The target was a bacterial DUF4926 domain-containing protein.

Target sequence: MKLLDIVALTEDLPEQQLCKGQVGTIVEVYDFENFEVEFVDLQGKTYAVETLSANQVIHLHYQRLSRSTK

Starting nanobody sequence: EVQLVESGGGLVQPGGSLTLSCAASGFTFIIGVMAWYRQAPGKKRELVAYIFSSGRIWYMKSVKGRFTISRDNAKNSVYLQMNSLRAEDTAVYYCAARELFESDYYWGQGTLVTVSS

Co-folded model of the target and the binder:
């Protein structure tokens, strides 16, 4: 996990009103096990910021379909 | 087609200032991250600063307090104000951007900054 990785929750966080599968961005790395994750809506507005451990998130890979190779 | 075009590089004396600009075009969704990277000769490309769609800003330690990143969403542009420049800031500076939730960046061509007396 590194800065600016896109991640999803692997578990519900009911006290924070967050659900398994919600998508966030790593905005700060505190150490190899602890990260700050910012959750934004489709307009890019923040609705949650949480310090999470590596086992609470999974790294996502999303890239747009390419129309050609060049 | 997505394009990023940097400008503002040049030769400057130590202690001087430069402003880098990057104009983005071709994005069809919200640009989530706009960032500046740099690469000095013989070194790996390194993240200098980013500005997230939320307004959150991050700087690498060696430039904090000297460099300021900003973005203009109306122009899809990102800027890097570089003050108190040092010889170790000499590098090719690259603009990078990606849409919200994308994993991969689009990259500009780079603009050379040389800090020398």
């Amino acid at each position: 996990m590194k800065l600016l990785d896109i991640v999803a929750l692997t578990e519900d966080l009911p006290e924070q009103q967050l659900c398994k599968g919600q998508v966030g961005t790593i905005v700060e790395v505190y150490d190899f096990e602890n990260f700050e994750v910012e959750f934004v809506d489709l307009q890019g507005k923040t609705y949650a910021v949480e310090t999470l451990s590596a086992n609470q998130v999974i790294h996502l890979h999303y890239q747009r379909l390419s129309r050609s190779t060049k | 087609e997505v394009q990023l075009v940097e400008s503002g590089g040049g030769l400057v004396q130590p202690g001087g200032s430069l402003t880098l600009s990057c104009a983005a075009s071709g994005f069809t969704f919200i640009i989530g991250v706009m960032a500046w990277y740099r690469q000095a000769p013989g070194k790996k490309r390194e993240l200098v600063a980013y500005i997230f769609s939320s307004g959150r800003i991050w700087y690498m330690k060696s430039v904090k307090g000297r460099f300021t990143i900003s973005r203009d969403n109306a122009k899809n542009s990102v800027y890097l104000q570089m003050n108190s420049l040092r010889a170790e800031d000499t590098a090719v500076y690259y603009c990078a951007a990606r849409e919200l939730f994308e994993s991969d960046y689009y990259w500009g061509q780079g603009t050379l900054v040389t800090v020398s007396s």

Binding was never measured; every structure and outcome described here came from a structure prediction model.

## Candidate 1

F29W+R56H was disfavored by the calculation, so the starting design remained the current lead. In the binder's CDR2, Arg56 had rested on target Val27 and formed a salt bridge with Glu38. The shorter, mostly neutral histidine stayed on Val27 but exchanged the bridge for hydrogen bonds to target Glu28 and the Val27 backbone. In CDR1, Trp29 lay against target Leu42, as phenylalanine had. CDR3 also lost nonpolar contact, with Leu100 leaving target Leu42 and Phe101 leaving target Val40, which may have added to the cost.

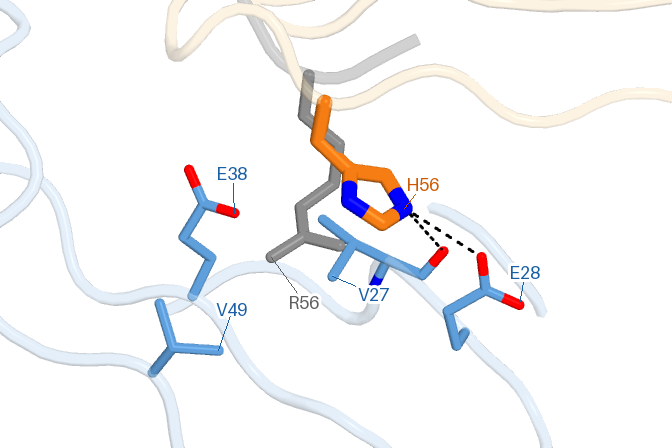
R56H is shown with the old side chain in gray, the new one in orange, and target Val27, Glu28 and Glu38 in blue. Throughout, dashed lines are the polar contacts of just the one model drawn; the text goes by what most predictions agree on, which may be fewer bonds.

## Candidate 2

With S53L+R56K+F101W, predicted binding was much weaker, and the nanobody could not be placed reliably. In the current lead, Ser53 of CDR2 hydrogen-bonded to the backbone of target Gly44, and Phe101 of CDR3 covered target Val23 and Val40. Leucine has no hydroxyl, tryptophan needs more room, and lysine keeps the charge of binder Arg56 with less reach. Any of these could have mattered.

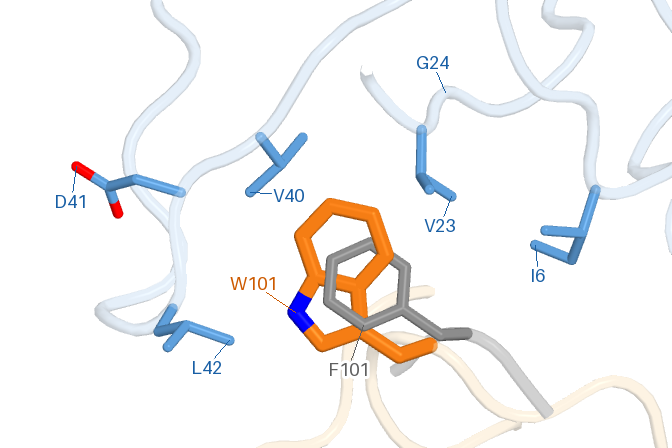
F101W is shown with target Val23, Val40 and Leu42.

## Candidate 3

S54R+W58N+L100D was computed to be highly unfavorable and gave no dependable binding geometry. In CDR2, Ser54 had hydrogen-bonded to target Glu38 and Trp58 had lain on target Leu3, while Leu100 of CDR3 had met target Val40 and Leu42. Putting polar or charged groups against those nonpolar side chains was a plausible cause, as was the bulk of the new arginine.

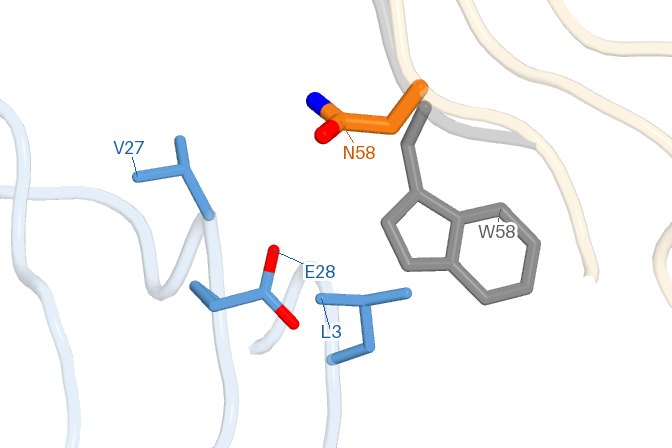
W58N is laid onto the earlier design's pose, beside target Leu3, Val27 and Glu28.

## Candidate 4

R56L+E99Y was predicted to destabilize the complex greatly. Both changes removed a charged partner: binder Arg56 had paired with target Glu38, and Glu99 in CDR3 with target Arg64. Poorer charge complementarity may have been responsible, but the modelled complex was too uncertain to show where the new side chains went.

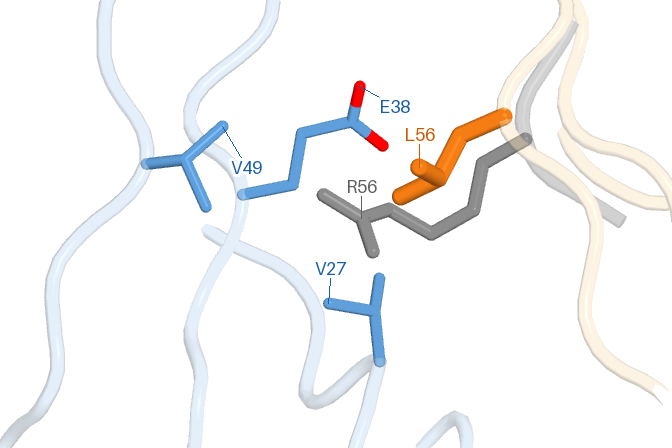
R56L is shown near target Val27, Glu38 and Val49.

## Candidate 5

R56Q+S103E was strongly disfavored by the calculation, which found no convincing arrangement for the complex. Ser103 in CDR3 had hydrogen-bonded to the backbone of target Leu60 and Tyr62, a close approach that might not accommodate a longer, charged glutamate. Glutamine at binder position 56 also could not form arginine's salt bridge.

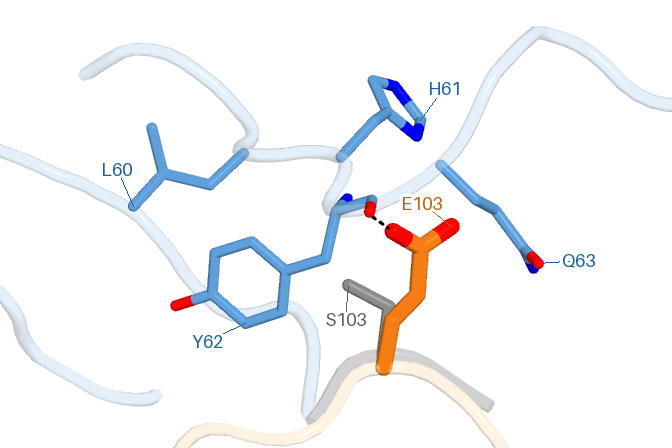
S103E appears alongside target Leu60, His61, Tyr62 and Gln63.

## Candidate 6

With I30R+Y105F, predicted binding was stronger, and this candidate became the current lead. In CDR1, Arg30 kept isoleucine's contact with target Gln43 and added a hydrogen bond to its backbone. In CDR3, Phe105 settled against target Leu4, which tyrosine had only grazed.

Elsewhere, framework Leu47 replaced binder Tyr50 on target Leu3, binder Arg98 reached target Ile6, and binder Phe101 left target Val23. A hydrogen-bond donor near the backbone and a less polar ring near leucine both made chemical sense, though neither was tested alone.

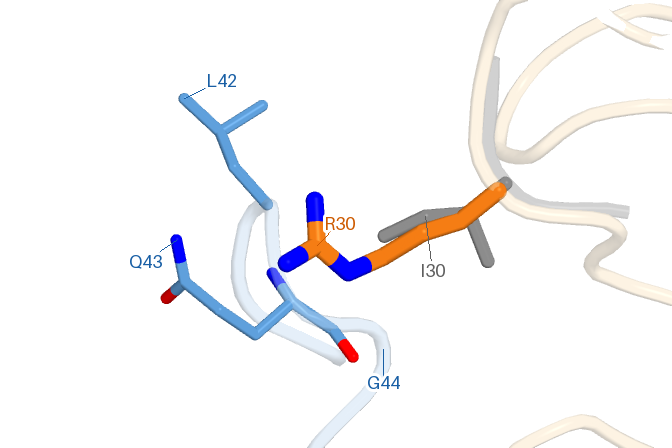
I30R is shown with target Leu42, Gln43 and Gly44.

## Candidate 7

F52L+S103P was computed to be unfavorable and was set aside. The ring of Phe52 in CDR2 had spanned target Thr25, Val27, Glu38 and Val40, whereas leucine only brushed the surface. In CDR3, Pro103 stayed against target Tyr62 but, lacking a donor, lost serine's hydrogen bond to that backbone.

Binder Phe101 regained target Val23, but the bridge from binder Arg56 to target Glu38 disappeared, as did the packing of binder Ser53 and Glu102 on target Gly44 and Tyr62, respectively. In this setting, the losses apparently outweighed the gain.

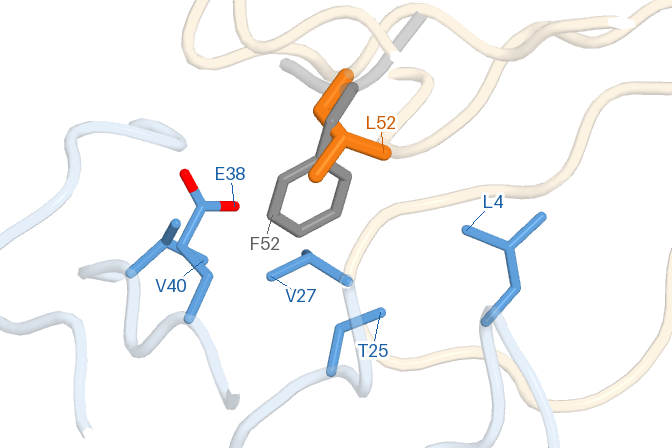
F52L is shown among target Thr25, Val27, Glu38 and Val40.

## Candidate 8

Predicted binding was far weaker for S54Y+W58M, and no trustworthy complex emerged. Both changes lay in CDR2. Tyrosine may have been too large for the spot where Ser54 bonded to target Glu38, and flexible methionine may have covered target Leu3 less well than the broad ring of Trp58.

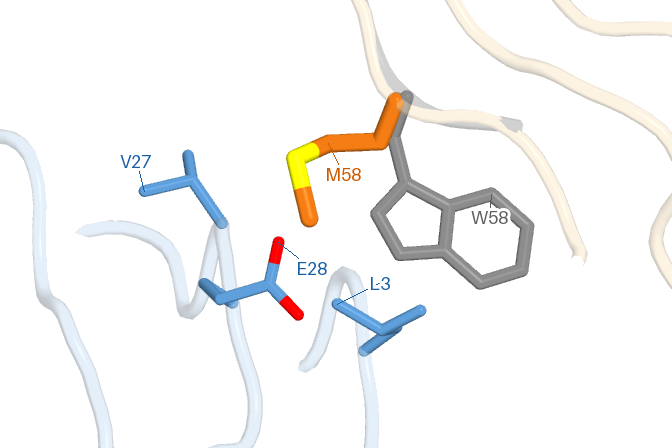
W58M is overlaid on the earlier design's pose, with target Leu3, Val27 and Glu28.

## Candidate 9

F52L+R98N+D104Y was predicted to stabilize the complex, and all three changes entered the current lead. In CDR3, Tyr104 packed against target Tyr62, which aspartate had hardly reached. Asn98 gave up arginine's backbone hydrogen bond to target Leu4 and its packing on Leu4 and Ile6, while Leu52 in CDR2 again made only glancing contact.

Binder Arg30 and Ser54 gained hydrogen bonds to the backbone of target Leu42 and Gly44, respectively, and framework Leu47 reached target Leu4. These gains and the aromatic pairing may have offset the losses, which included the bridge from binder Arg56 to target Glu38. Since F52L also appeared in candidate 7, its own contribution remained unclear.

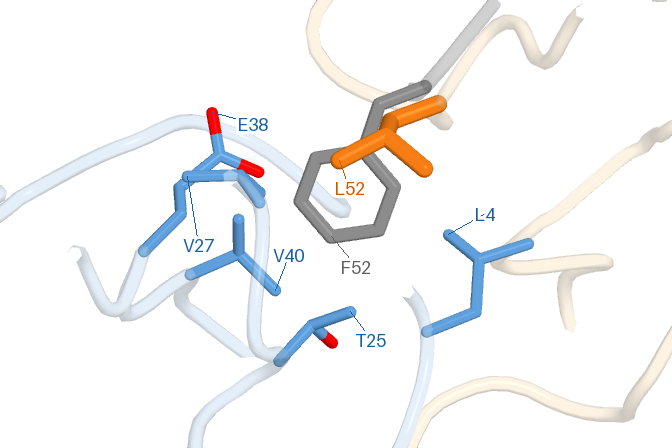
F52L appears with target Leu4, Val27 and Glu38.

## Candidate 10

S53V+E102L was computed to be roughly neutral, so the current lead was kept. Val53 in CDR2 still sat against target Gly44, although the hydrogen bonds from binder positions 53 and 54 to that glycine were lost. Position 102 in CDR3 only skimmed target Ile6, whether glutamate or leucine. The bonds to Gly44 thus seemed dispensable here, unless the new side chains compensated.

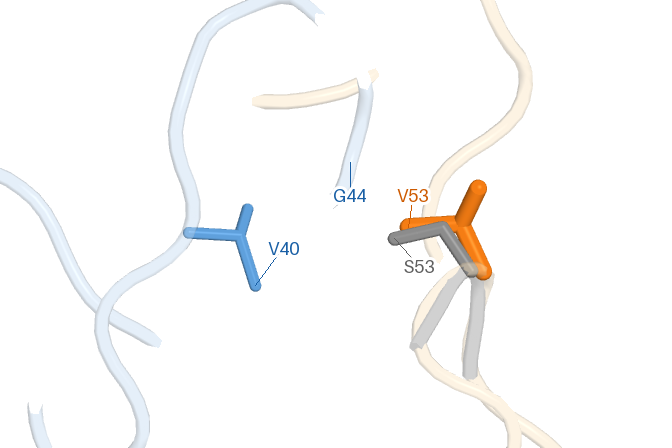
S53V is shown beside target Val40 and Gly44.

## Candidate 11

V33A+S103P was favored by the calculation and became the current lead. Ala33 in CDR1 preserved valine's contact with target Leu4, and binder Phe105 regained its packing there. In CDR3, Ser103 had lain against target Ile6 and Leu60, hydrogen-bonding to the Leu60 backbone. Proline lost the bond but extended the packing to target Tyr62.

Its rigid, nonpolar ring may have suited that patch. However, the same change had been part of the unfavorable candidate 7, so either its surroundings mattered or Ala33 supplied the benefit.

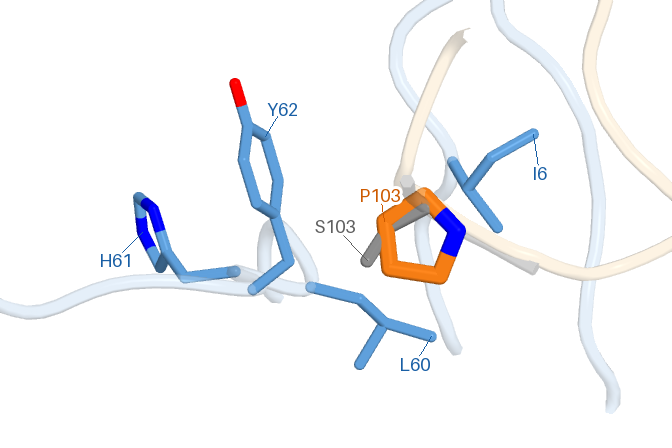
S103P is shown with target Ile6, Leu60 and Tyr62.

## Candidate 12

F29V+Y50P+F101T was predicted to destabilize the complex severely, leaving the binder's placement unresolved. Tyr50 in CDR2 had contacted target Leu4 and Val27 and hydrogen-bonded to the Val27 backbone, while Phe101 in CDR3 had covered target Val23, Val40 and Leu42. Losing these rings probably mattered more than losing Phe29 in CDR1, by then marginal to the interface. Proline could also have distorted the binder's strand.

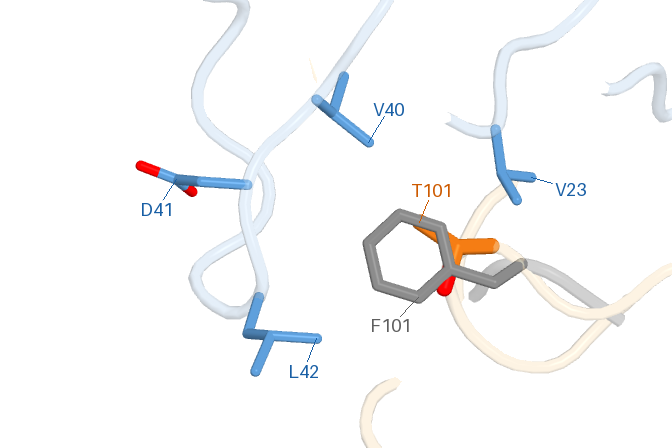
F101T is shown near target Val23, Val40 and Leu42.

## Candidate 13

For R30G+R56Y+E99R, predicted binding was much weaker. Glycine in CDR1 lost arginine's hold on target Gln43 and the Leu42 backbone. In CDR2, Arg56 had by now paired with target Glu36; tyrosine stayed on target Val27 but traded that bridge for a hydrogen bond to Glu28. Position 99 in CDR3 made no lasting contact before or after. Binder Leu100 shifted from target Val40 to Leu42, and new packing elsewhere apparently did not make up for the losses.

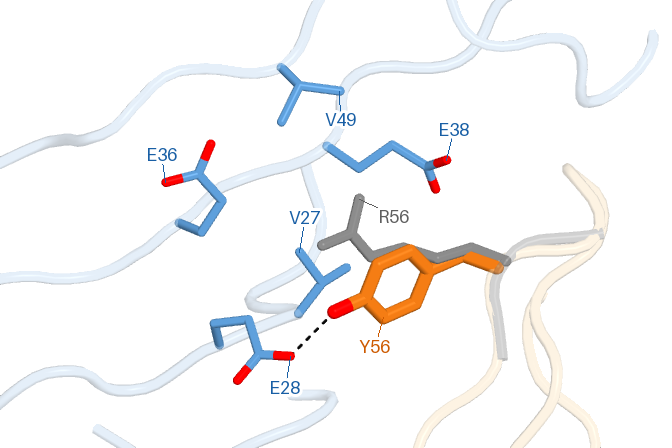
R56Y is shown with target Val27, Glu28 and Glu36.

## Candidate 14

Y50Q+L100R was heavily disfavored by the calculation, and its contacts could not be assigned with confidence. Tyr50 in CDR2 had rested on target Leu4 and Val27, and Leu100 in CDR3 on target Val40. As in candidate 3, polar and charged replacements were probably poor partners for these nonpolar strand residues.

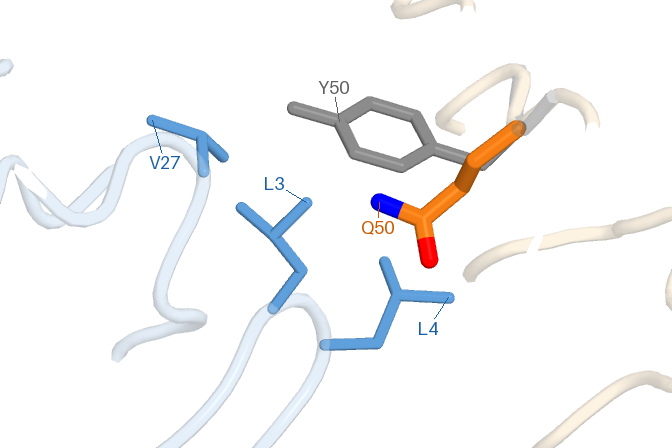
Y50Q is laid onto the earlier design's pose, next to target Leu3, Leu4 and Val27.

## Candidate 15

R56Y+E102D was computed to be unfavorable. Tyr56 in CDR2 again replaced the salt bridge to target Glu36 with a hydrogen bond to Glu28, and binder Tyr50 moved its packing from target Val27 to Leu3. Because the conservative change in CDR3 left position 102 scarcely touching target Ile6, the loss of arginine was the likelier cause.

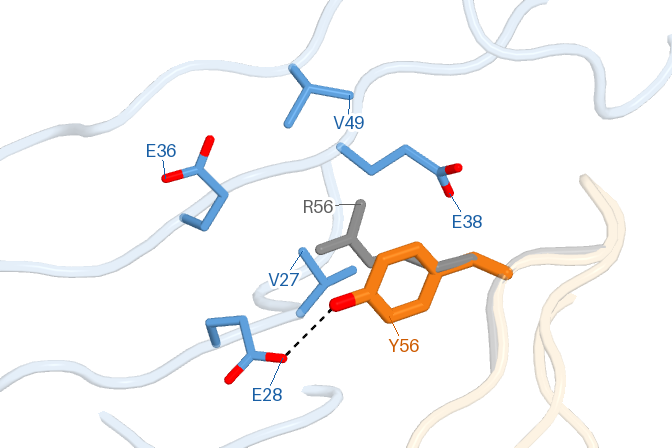
R56Y appears among target Val27, Glu28, Glu36 and Glu38.

## Candidate 16

With A33L+A35I, predicted binding was far weaker, and the model settled on no reliable orientation. Both CDR1 alanines had faced target Leu4, Ala33 closely and Ala35 only lightly. Binder Leu47, Tyr50 and Phe105 already surrounded that leucine, so larger side chains probably overcrowded the space.

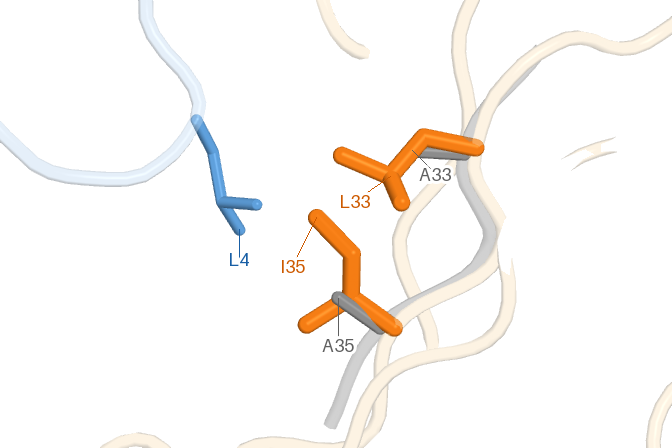
A33L+A35I is shown with target Leu4.

## Candidate 17

R56F+W58K+P103V was computed to be very unfavorable. In CDR2, Phe56 kept contact with target Val27 but lost the bridge to Glu36, while Lys58 stayed on target Leu3 and formed a new bridge to Glu28. In CDR3, Val103 retained target Ile6 and Leu60 but lost Tyr62. The new charge pair apparently could not substitute for what arginine, tryptophan and proline had provided together.

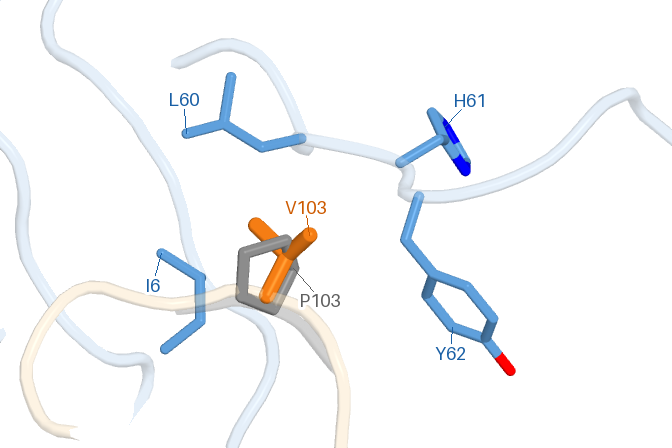
P103V is shown beside target Ile6, Leu60 and Tyr62.

## Candidate 18

R56Y+P103S was predicted to destabilize the complex greatly. Tyr56 in CDR2 behaved as in candidate 15. Restoring Ser103 in CDR3 recovered the hydrogen bond to the backbone of target Leu60 but sacrificed packing on Leu60 and Tyr62. The penalty exceeded that of candidate 15, suggesting that proline was worth more than serine's hydrogen bond in this setting.

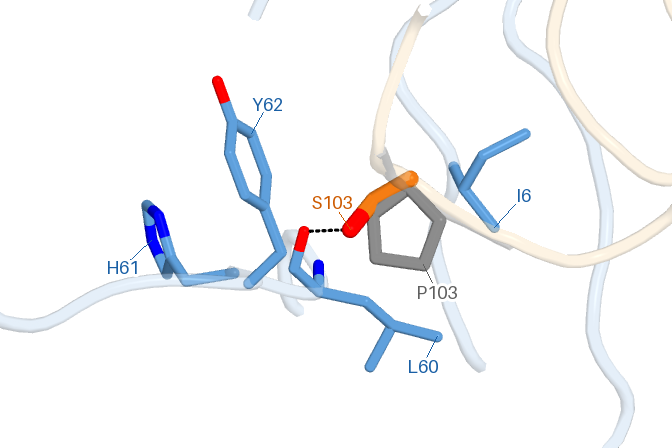
P103S appears with target Ile6, Leu60 and Tyr62.

## Candidate 19

A35R+W58N was strongly disfavored by the calculation and yielded no well-defined complex. Arginine in CDR1 put bulk and charge where alanine had just reached target Leu4, and asparagine in CDR2 removed the ring that had covered target Leu3. Either could have disrupted the fit around these adjacent leucines.

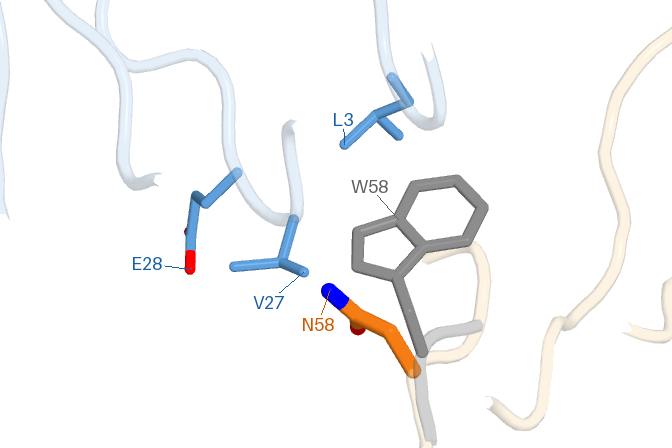
W58N is shown near target Leu3, Val27 and Glu28.

## The final design and what the predictions favored

Candidate 11 was the best design overall, carrying I30R+V33A+F52L+R98N+S103P+D104Y+Y105F. Its predicted binding was much stronger than that of the starting nanobody, and its interface was modelled with confidence.

Final sequence: EVQLVESGGGLVQPGGSLTLSCAASGFTFRIGAMAWYRQAPGKKRELVAYILSSGRIWYMKSVKGRFTISRDNAKNSVYLQMNSLRAEDTAVYYCAANELFEPYFYWGQGTLVTVSS

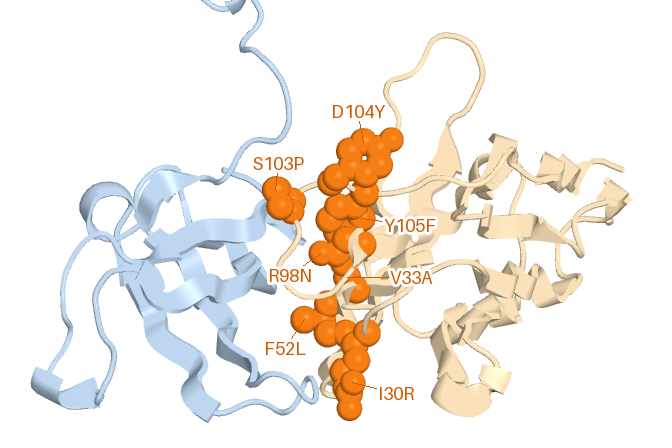
The final complex is shown with the target in pale blue, the binder in pale orange, and side chains that differ from the start as orange spheres.

Because changes always came in groups, preferences at single positions were inferences. Above all, the predictions favored nonpolar cover for the target's nonpolar surface. Binder Leu47, Tyr50, Trp58 and Phe105 enclosed target Leu3 and Leu4, with small residues at binder positions 33 and 35 leaving room. Hydrophobic Leu100 and Phe101 in CDR3 covered the patch around target Val40, while Pro103 and aromatic Tyr104 together engaged target Ile6, Leu60 and Tyr62.

Among polar contacts, the predictions favored binder Arg30 beside the backbone of target Leu42 and Gln43, a small hydrogen-bonding residue at binder position 54 beside target Glu38, and binder Arg56 lying across target Val27 toward Glu36. Every candidate that replaced Arg56 fared worse, even with lysine. Binder positions 53 and 102 appeared more tolerant, accepting valine and leucine together.

The calculations argued against bulk at binder positions 33, 35 and 54, charge at 100, and loss of the rings at 50, 58 and 101. They also favored judging each change in context: F52L+S103P was unfavorable as a pair on an earlier lead, yet both changes belonged to the final design.